# A nanobody against a bacterial phosphatidylethanolamine-binding protein

The target is a phosphatidylethanolamine-binding protein from Pseudomonadota, or possibly one domain of it.

Target sequence: MVHRDGEPTMTFRPALMAALLLAASPAEAFELHSPDFTEKSPIPTRNVFSGFGCTGGNQSPALSWSAPPAGTRSFAITIYDPDAPTGSGWWHWVVFNLPADTRGLPAGAGDGAKPKLPAGAVQSRTDYGTPGYGGPCPPQGDEPHRYVVTVHALKVDSLSLPPEPSAAMVGFNLNAASLGKASLTARYGR

Its site is made mostly of loops, including F49 to G53, D111 to A113, D127 to T130 and C137 to P139, with W90 contributed by a strand. The binder is a 118-residue nanobody, numbered sequentially rather than by an antibody scheme.

Starting sequence: QVQLVESGGGLVQPGGSLRLSCVDSRSNLTYNLLNWYRQAPGKERELVAALLRSFYARYADSVKGRFTISRDNAKNTVYLQMRDLKPEDTAVYYCNLQRPPTGEPDPWGQGTQVTVSS

Predicted complex (target, then binder):
């Protein structure tokens, strides 16, 4: 009755096969960070709009990002409030044609009069009616609105758009050219 | 050098109406953001009404339904139509106009006095 050989020794080279299965480190995720727009705290007054009933400093947030997709040739930044009662939200900031070596923008980079953007960068017209960052100013008494900051990694060196494209036109072209994006959401209410 | 001129104030009984006007006497510029503020004696200046891009209007809760902000482009004039006036509306009223939302606001004018008393 016996046997037949179920040999334990037949399995002794899985270590050789495991060596062929080198563990790759996880790829780093494309991530967006800001010391000014955080998910845990309301947007600071320095970043809030100046006007329309708000008395903020209208300073664009400092932003940094890491690990963009391979093949990224340019970046764009958008800040969008989906909760604004307009039927189409509110576009607070649109910047595109940021060079491929860009990894952040300083606080105040989006100033309409004195921007601090890399050469070639373009600011689109916002829903405030002019180019440049316009900060949060939701209706008084609303639940805090979401302000979604997105960095878009693009597969093109630049977008070729009319001289003053709408934020929606820029958004359509960003989606068409996107290799990936990273977002964070900050909140503000008054 | 922008100089704003408010006018149309006066003495009115409770329940009455006034229309305030705001004109830039030195310039015929287009403004994106148009505001009316008021300041009662011993109080902070407060926003009463704002008009963004000629169609996004906002009002302080105390004046909603009674006050209307508007613009007449042909006259380059911003209005504040005040109806159903109350004693607590007594204040000096100021306009404040901005061409771009991210630019510096215009300096304050002298204002126009509104007095609501029986």
């Amino acid at each position: 009755m016996v046997h037949r050989d179920g040999e334990p020794t037949m399995t002794f080279r899985p270590a050789l096969m495991a060596a062929l299965l080198l563990a790759a480190s996880p790829a780093e995720a494309f991530e967006l960070h800001s010391p000014d727009f955080t998910e845990k705290s309301p947007i600071p007054t320095r970043n809030v709009f100046s006007g329309f009933g708000c008395t903020g400093g209208n300073q664009s947030p400092a932003l940094s990002w890491s690990a963009p997709p391979a093949g990224t040739r340019s970046f764009a930044i958008t800040i969008y409030d989906p909760d604004a009662p307009t039927g189409s939200g509110w576009w607070h900031w649109v910047v595109f044609n940021l060079p491929a070596d860009t990894r952040g923008l300083p606080a105040g980079a989006g100033d309409g009069a004195k921007p601090k953007l890399p050469a070639g960068a373009v600011q689109s017209r916002t829903d405030y009616g002019t180019p440049g960052y316009g900060g949060p100013c939701p209706p008084q008494g609303d639940e805090p609105h979401r302000y979604v900051v997105t960095v878009h990694a693009l597969k093109v060196d630049s977008l070729s758009l009319p001289p003053e494209p709408s934020a929606a036109m820029v958004g359509f072209n960003l989606n068409a050219a996107s290799l990936g994006k990273a977002s964070l959401t900050a909140r503000y209410g008054r | 050098q922008v100089q704003l001129v408010e006018s149309g104030g006066g003495l009115v009984q409770p329940g009455g109406s006034l229309r305030l006007s705001c004109v830039d006497s030195r310039s015929n510029l287009t403004y994106n953001l148009l505001n009316w503020y008021r300041q009662a004696p011993g109080k902070e200046r407060e926003l009463v009404a704002a008009l963004l891009r000629s169609f996004y209007a906002r009002y302080a809760d105390s004046v909603k339904g009674r006050f209307t902000i508007s613009r007449d482009n042909a006259k380059n004039t911003v209005y504040l139509q005040m109806r159903d006036l109350k004693p607590e509306d007594t204040a000096v009223y100021y306009c404040n106009l901005q061409r771009p939302p991210t630019g510096e606001p215009d300096p304050w004018g002298q204002g126009t006095q509104v007095t609501v008393s029986s």

All structures and outcomes below are computational predictions, untested by experiment. Each variant is compared with the parent sequence, the best design up to that point, and every edited position belongs to the binder.

## The CDR2 and CDR3 loops

The first variant, L to F at position 52 with R to L at 53, ranks far worse and cannot be docked reliably. In the parent, L52 rests against target F52, W90 and Y128, while R53 hydrogen-bonds to the backbone of target D127. Phenylalanine may crowd these aromatics, and a leucine side chain cannot form that bond, but the two effects are not separable.

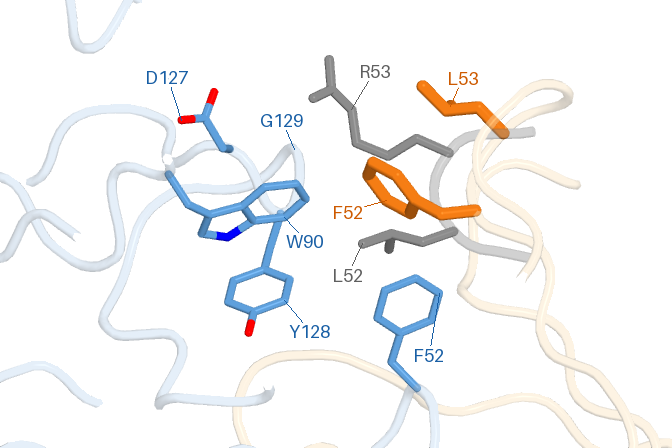
L to F at 52 and R to L at 53, overlaid on the parent pose near target F52, W90, D127 and Y128, with old side chains gray, new ones orange and target residues blue. These views use one predicted model apiece and draw its polar contacts as dashes; a bond that most other predictions lack is treated as absent in the text.

With P to I at position 100, predicted binding is improved, and the variant becomes the parent. Both residues only graze target T130, but binder N32 gains a hydrogen bond to the backbone of target Y128. Removing proline's ring may let CDR3 and its neighbours settle differently.

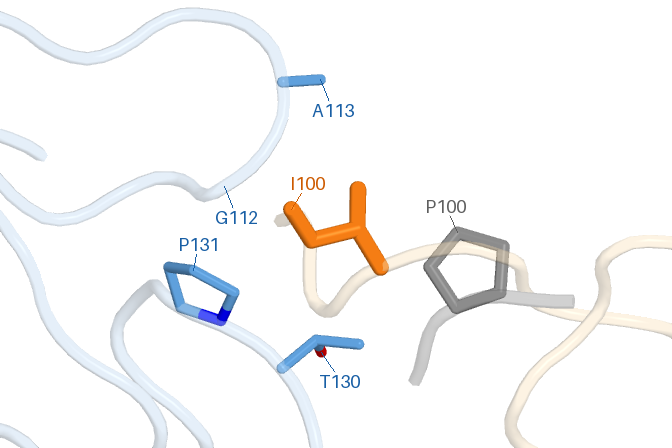
P to I at 100, with target G112, A113, T130 and P131.

Combining S to T at position 54, F to G at 55 and D to A at 106 also ranks better, and all three are kept. T54 now brushes target Y128 and G129, while the other two positions remain without steady contact. The N32 bond disappears, as do binder R53's contact with target G129 and binder R58's bond to target F52, so the contacts do not explain the gain.

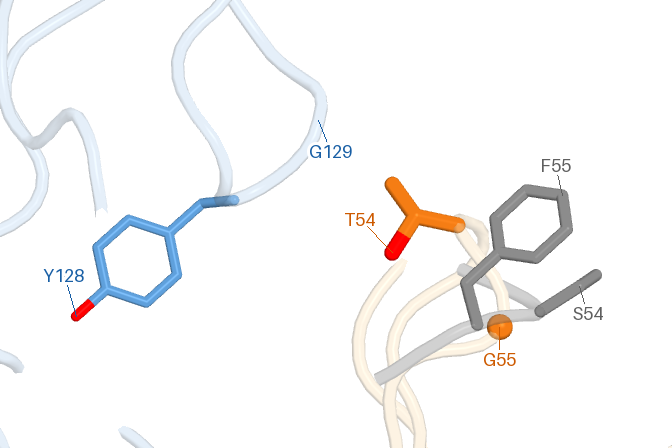
S to T at 54 and F to G at 55, with the old binder overlaid on the new pose near target Y128 and G129.

## Around target F52 and W90

Predicted binding is sharply reduced by L to W at position 52, R to M at 58 and Q to S at 98, which leave no credible pose. Tryptophan adds bulk among the target's aromatics. Methionine cannot reproduce R58's hydrogen bond to the target C137 backbone, and serine is probably too short to keep Q98's bond to the target S50 backbone. Any of these could be responsible.

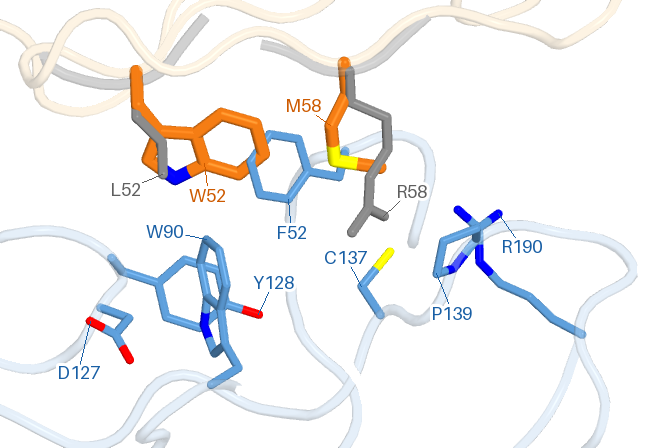
L to W at 52 and R to M at 58, overlaid on the parent pose near target F52, W90, Y128, C137 and R190.

The pair Y to W at position 56 and R to Y at 58 lowers predicted affinity. W56 lies against target F52 and W90 as tyrosine does. Y58 still meets target F52 but lacks the bond to C137, and binder L47 loses contact with target G53. Arginine's backbone bond may be worth more than relief from the like charge of nearby target R190.

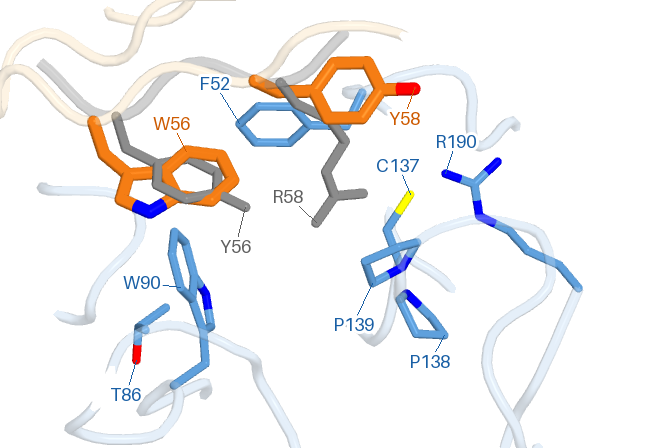
Y to W at 56 and R to Y at 58, with target F52, W90, C137 and R190.

## CDR3 and the target's F49 to G53 loop

On its own, R to N at position 99 ranks far worse, with no dependable pose. R99 has no steady target contact in this parent, so the interface offers no direct explanation.

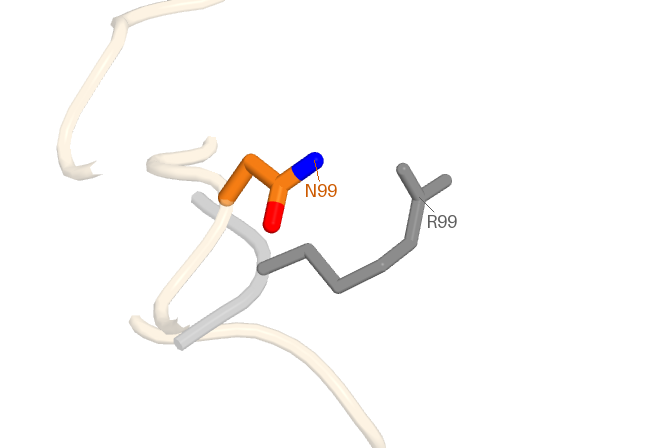
R to N at 99, overlaid on the parent pose, with no target residue near enough to draw.

Changing A to N at position 50 is predicted to destabilize the complex severely, and the binder's placement becomes uncertain. Alanine's methyl group sits against the ring of target F52. A larger, polar amide probably fits poorly in that close, nonpolar space.

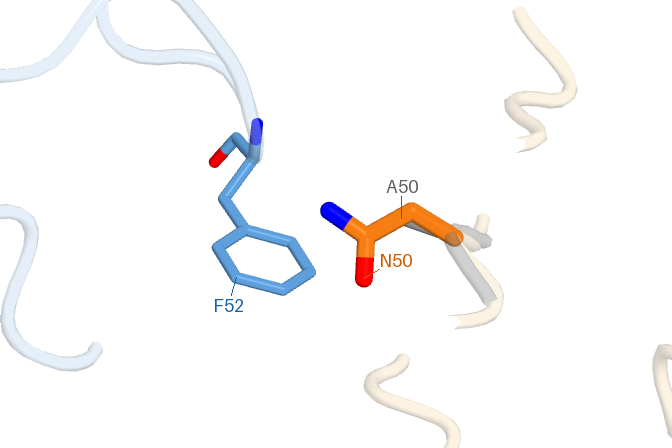
A to N at 50, overlaid on the parent pose beside target F52.

Predicted affinity is higher with L to I at position 33 and L to S at 34, and both edits are carried forward. Position 33 moves from target G51 and F52 to F49, while 34 remains without steady contact. Binder N32 now meets target T130, and binder Y37 and R58 gain hydrogen bonds to the backbones of target G53 and F52, respectively. Binder I100 loses contacts it had acquired with target F49 and Y128. The added bonds may account for the gain, though neither edit can be credited alone.

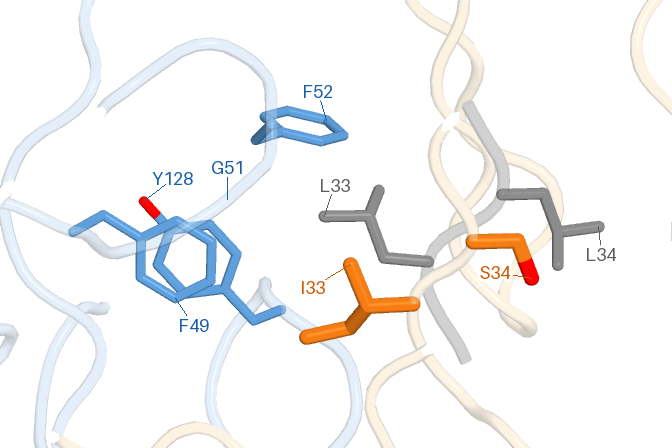
L to I at 33 and L to S at 34, with target F49, G51, F52 and Y128.

The edit R to N at position 99, now paired with P to L at 105, ranks better and yields the new parent. R99 only grazes target T130, and neither new residue touches the target steadily. The pose shifts, bringing binder I33 onto target G51, I100 onto F49 and P101 onto G112, while binder Y37 and L47 leave target G53 and I100 leaves A113. The effect of N99 thus appears to depend on context, whether L105 or the edits at 33 and 34.

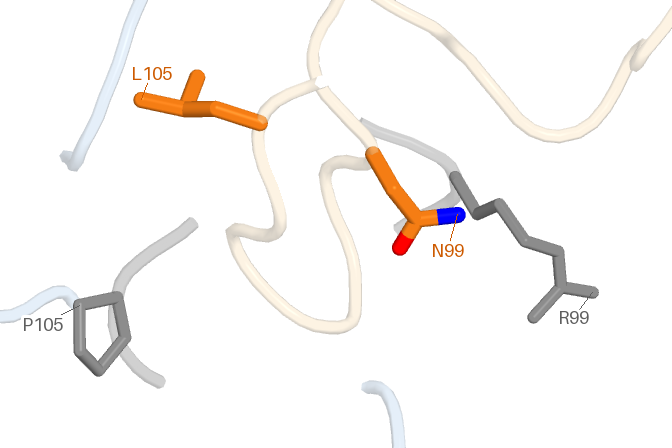
R to N at 99 and P to L at 105, with no target residue near enough to draw.

With Q to I at position 98, predicted binding is greatly reduced and no convincing pose emerges. Isoleucine's side chain cannot make glutamine's hydrogen bond to the target S50 backbone. Together with the earlier serine variant, this suggests a need for both polarity and reach.

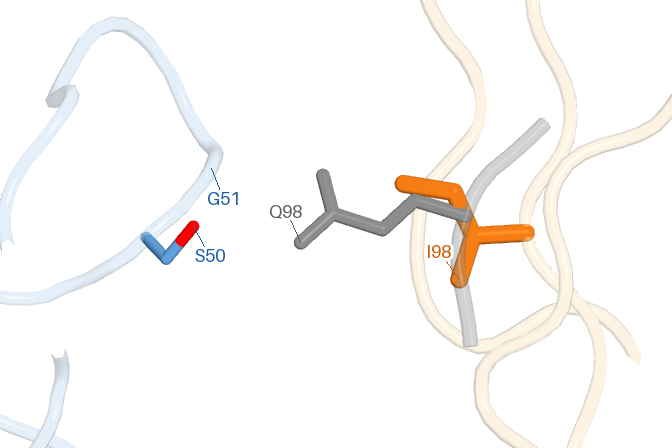
Q to I at 98, overlaid on the parent pose near target S50 and G51.

## CDR1 and the edges of the site

A variant carrying T to N at position 30 and S to M at 34 ranks far worse. Neither position contacts the target steadily, before or after, so any cause is probably indirect, perhaps a change in how CDR1 is supported.

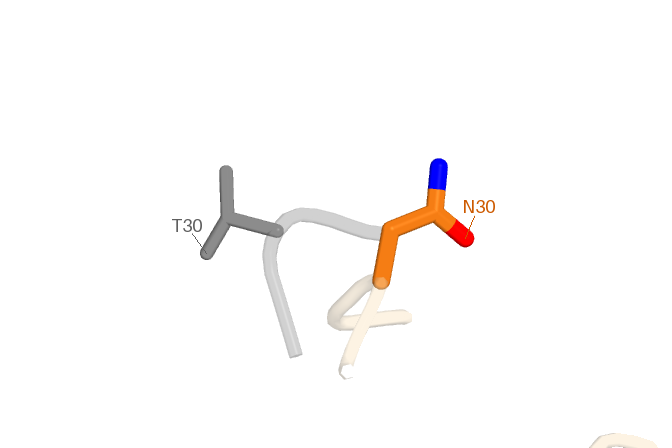
T to N at 30, with no target residue near enough to draw.

Predicted affinity is much lower with N to T at position 32, Y to E at 56 and T to V at 102, and the pose is unresolved. In the parent, N32 lies against target T130, Y56 against W90, and T102 only skims A113. Placing a carboxylate beside the tryptophan ring is a plausible cause, although it is not isolated.

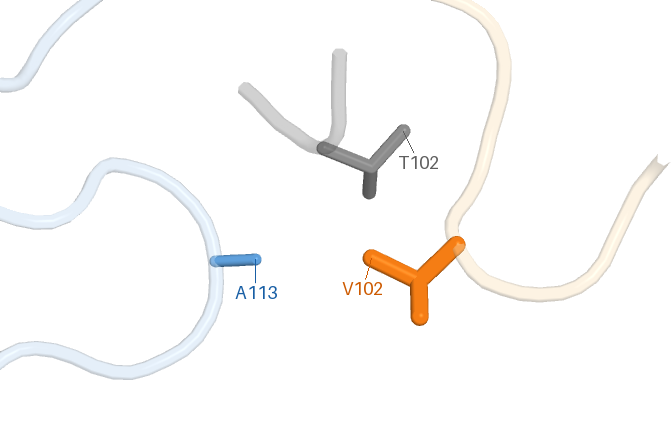
T to V at 102, overlaid on the parent pose beside target A113.

## The CDR2 face and the CDR3 tip

Together, L to Y at position 51 and Y to K at 56 are predicted to destabilize the complex strongly, again without a reliable pose. L51 makes only glancing contact with target F52. Lysine removes the ring that meets target W90, while tyrosine at 51 might disturb the nanobody's own packing.

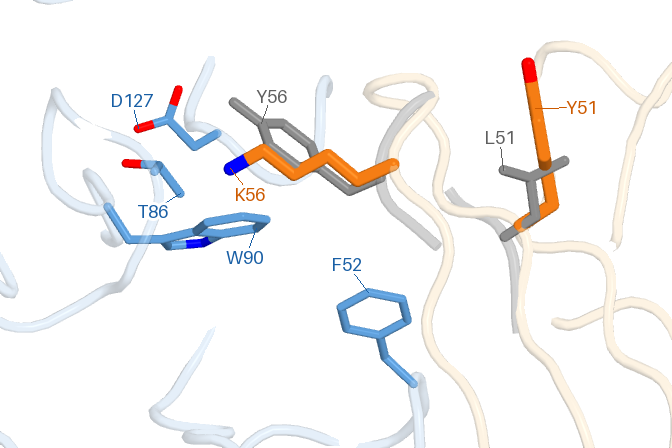
L to Y at 51 and Y to K at 56, overlaid on the parent pose near target F52, T86, W90 and D127.

For L to Q at position 51 alone, predicted binding is essentially unchanged, and the parent stays. Glutamine grazes target F52 just as leucine does, suggesting that this position need not be hydrophobic.

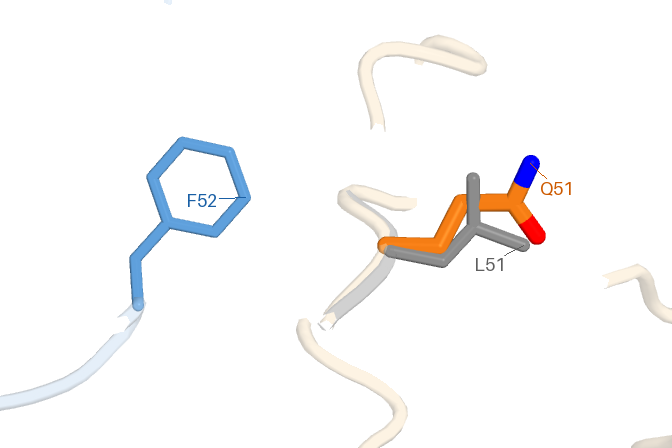
L to Q at 51, beside target F52.

The combination of R to W at position 58, P to A at 101 and T to S at 102 ranks worse. W58 keeps contact with target F52 but lacks arginine's backbone bonds to F52 and C137. A101 retains target G112 and exchanges T130 for A113, which S102 no longer reaches. Binder L47 gains target F52, and I33 loses G51. The missing hydrogen bonds are a likely contributor.

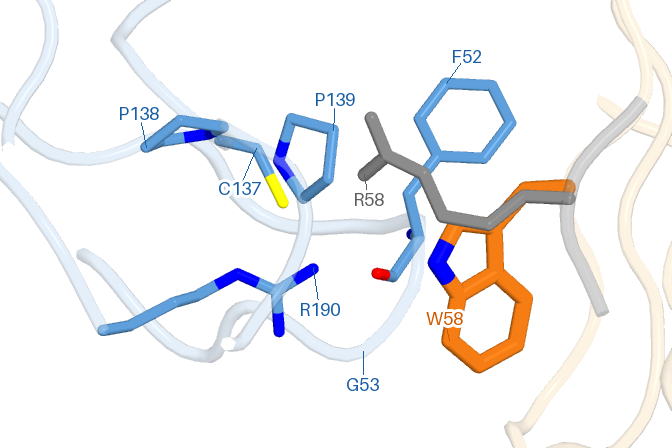
R to W at 58, with target F52, G53, C137 and R190.

## What the target asks of a binder

The best design is the variant that introduces N99 with L105. It also carries I33, S34, T54, G55, I100 and A106, ranks far better than the starting sequence, and has a confidently predicted interface.

Final sequence: QVQLVESGGGLVQPGGSLRLSCVDSRSNLTYNISNWYRQAPGKERELVAALLRTGYARYADSVKGRFTISRDNAKNTVYLQMRDLKPEDTAVYYCNLQNIPTGELAPWGQGTQVTVSS

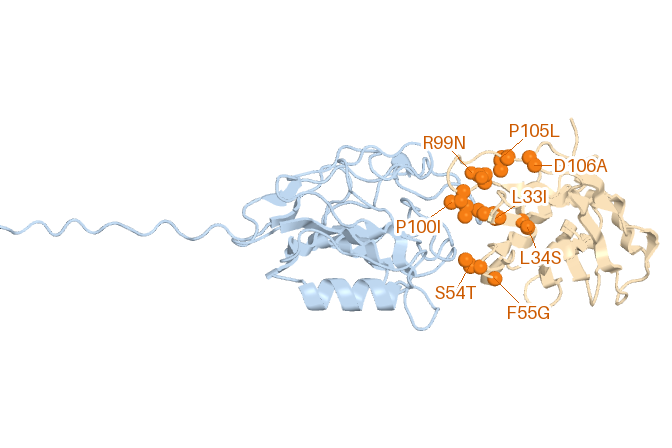
The final complex, with the target pale blue, the binder pale orange and side chains that differ from the start as orange spheres.

The predictions favor a close fit around the target's aromatics: a small residue at binder position 50 against target F52, leucine at 52 among F52, W90 and Y128, and an aromatic at 56 against W90. They also favor long polar side chains that reach the target's backbone, with Q98 bonding to S50 and R58 to F52 and C137, despite the nearby target R190. At the margins, binder I33 and I100 cover target F49, P101 meets G112 and T130, and N32 rests on T130.

The clearest edits to avoid are asparagine at 50 and isoleucine at 98. Aromatics at 52, charges at 56 and replacements of R58 also accompany poorer predictions, though always alongside other edits. Position 51 tolerates glutamine, while positions with little direct contact, such as 99, can still matter and are best judged within the sequence that carries them.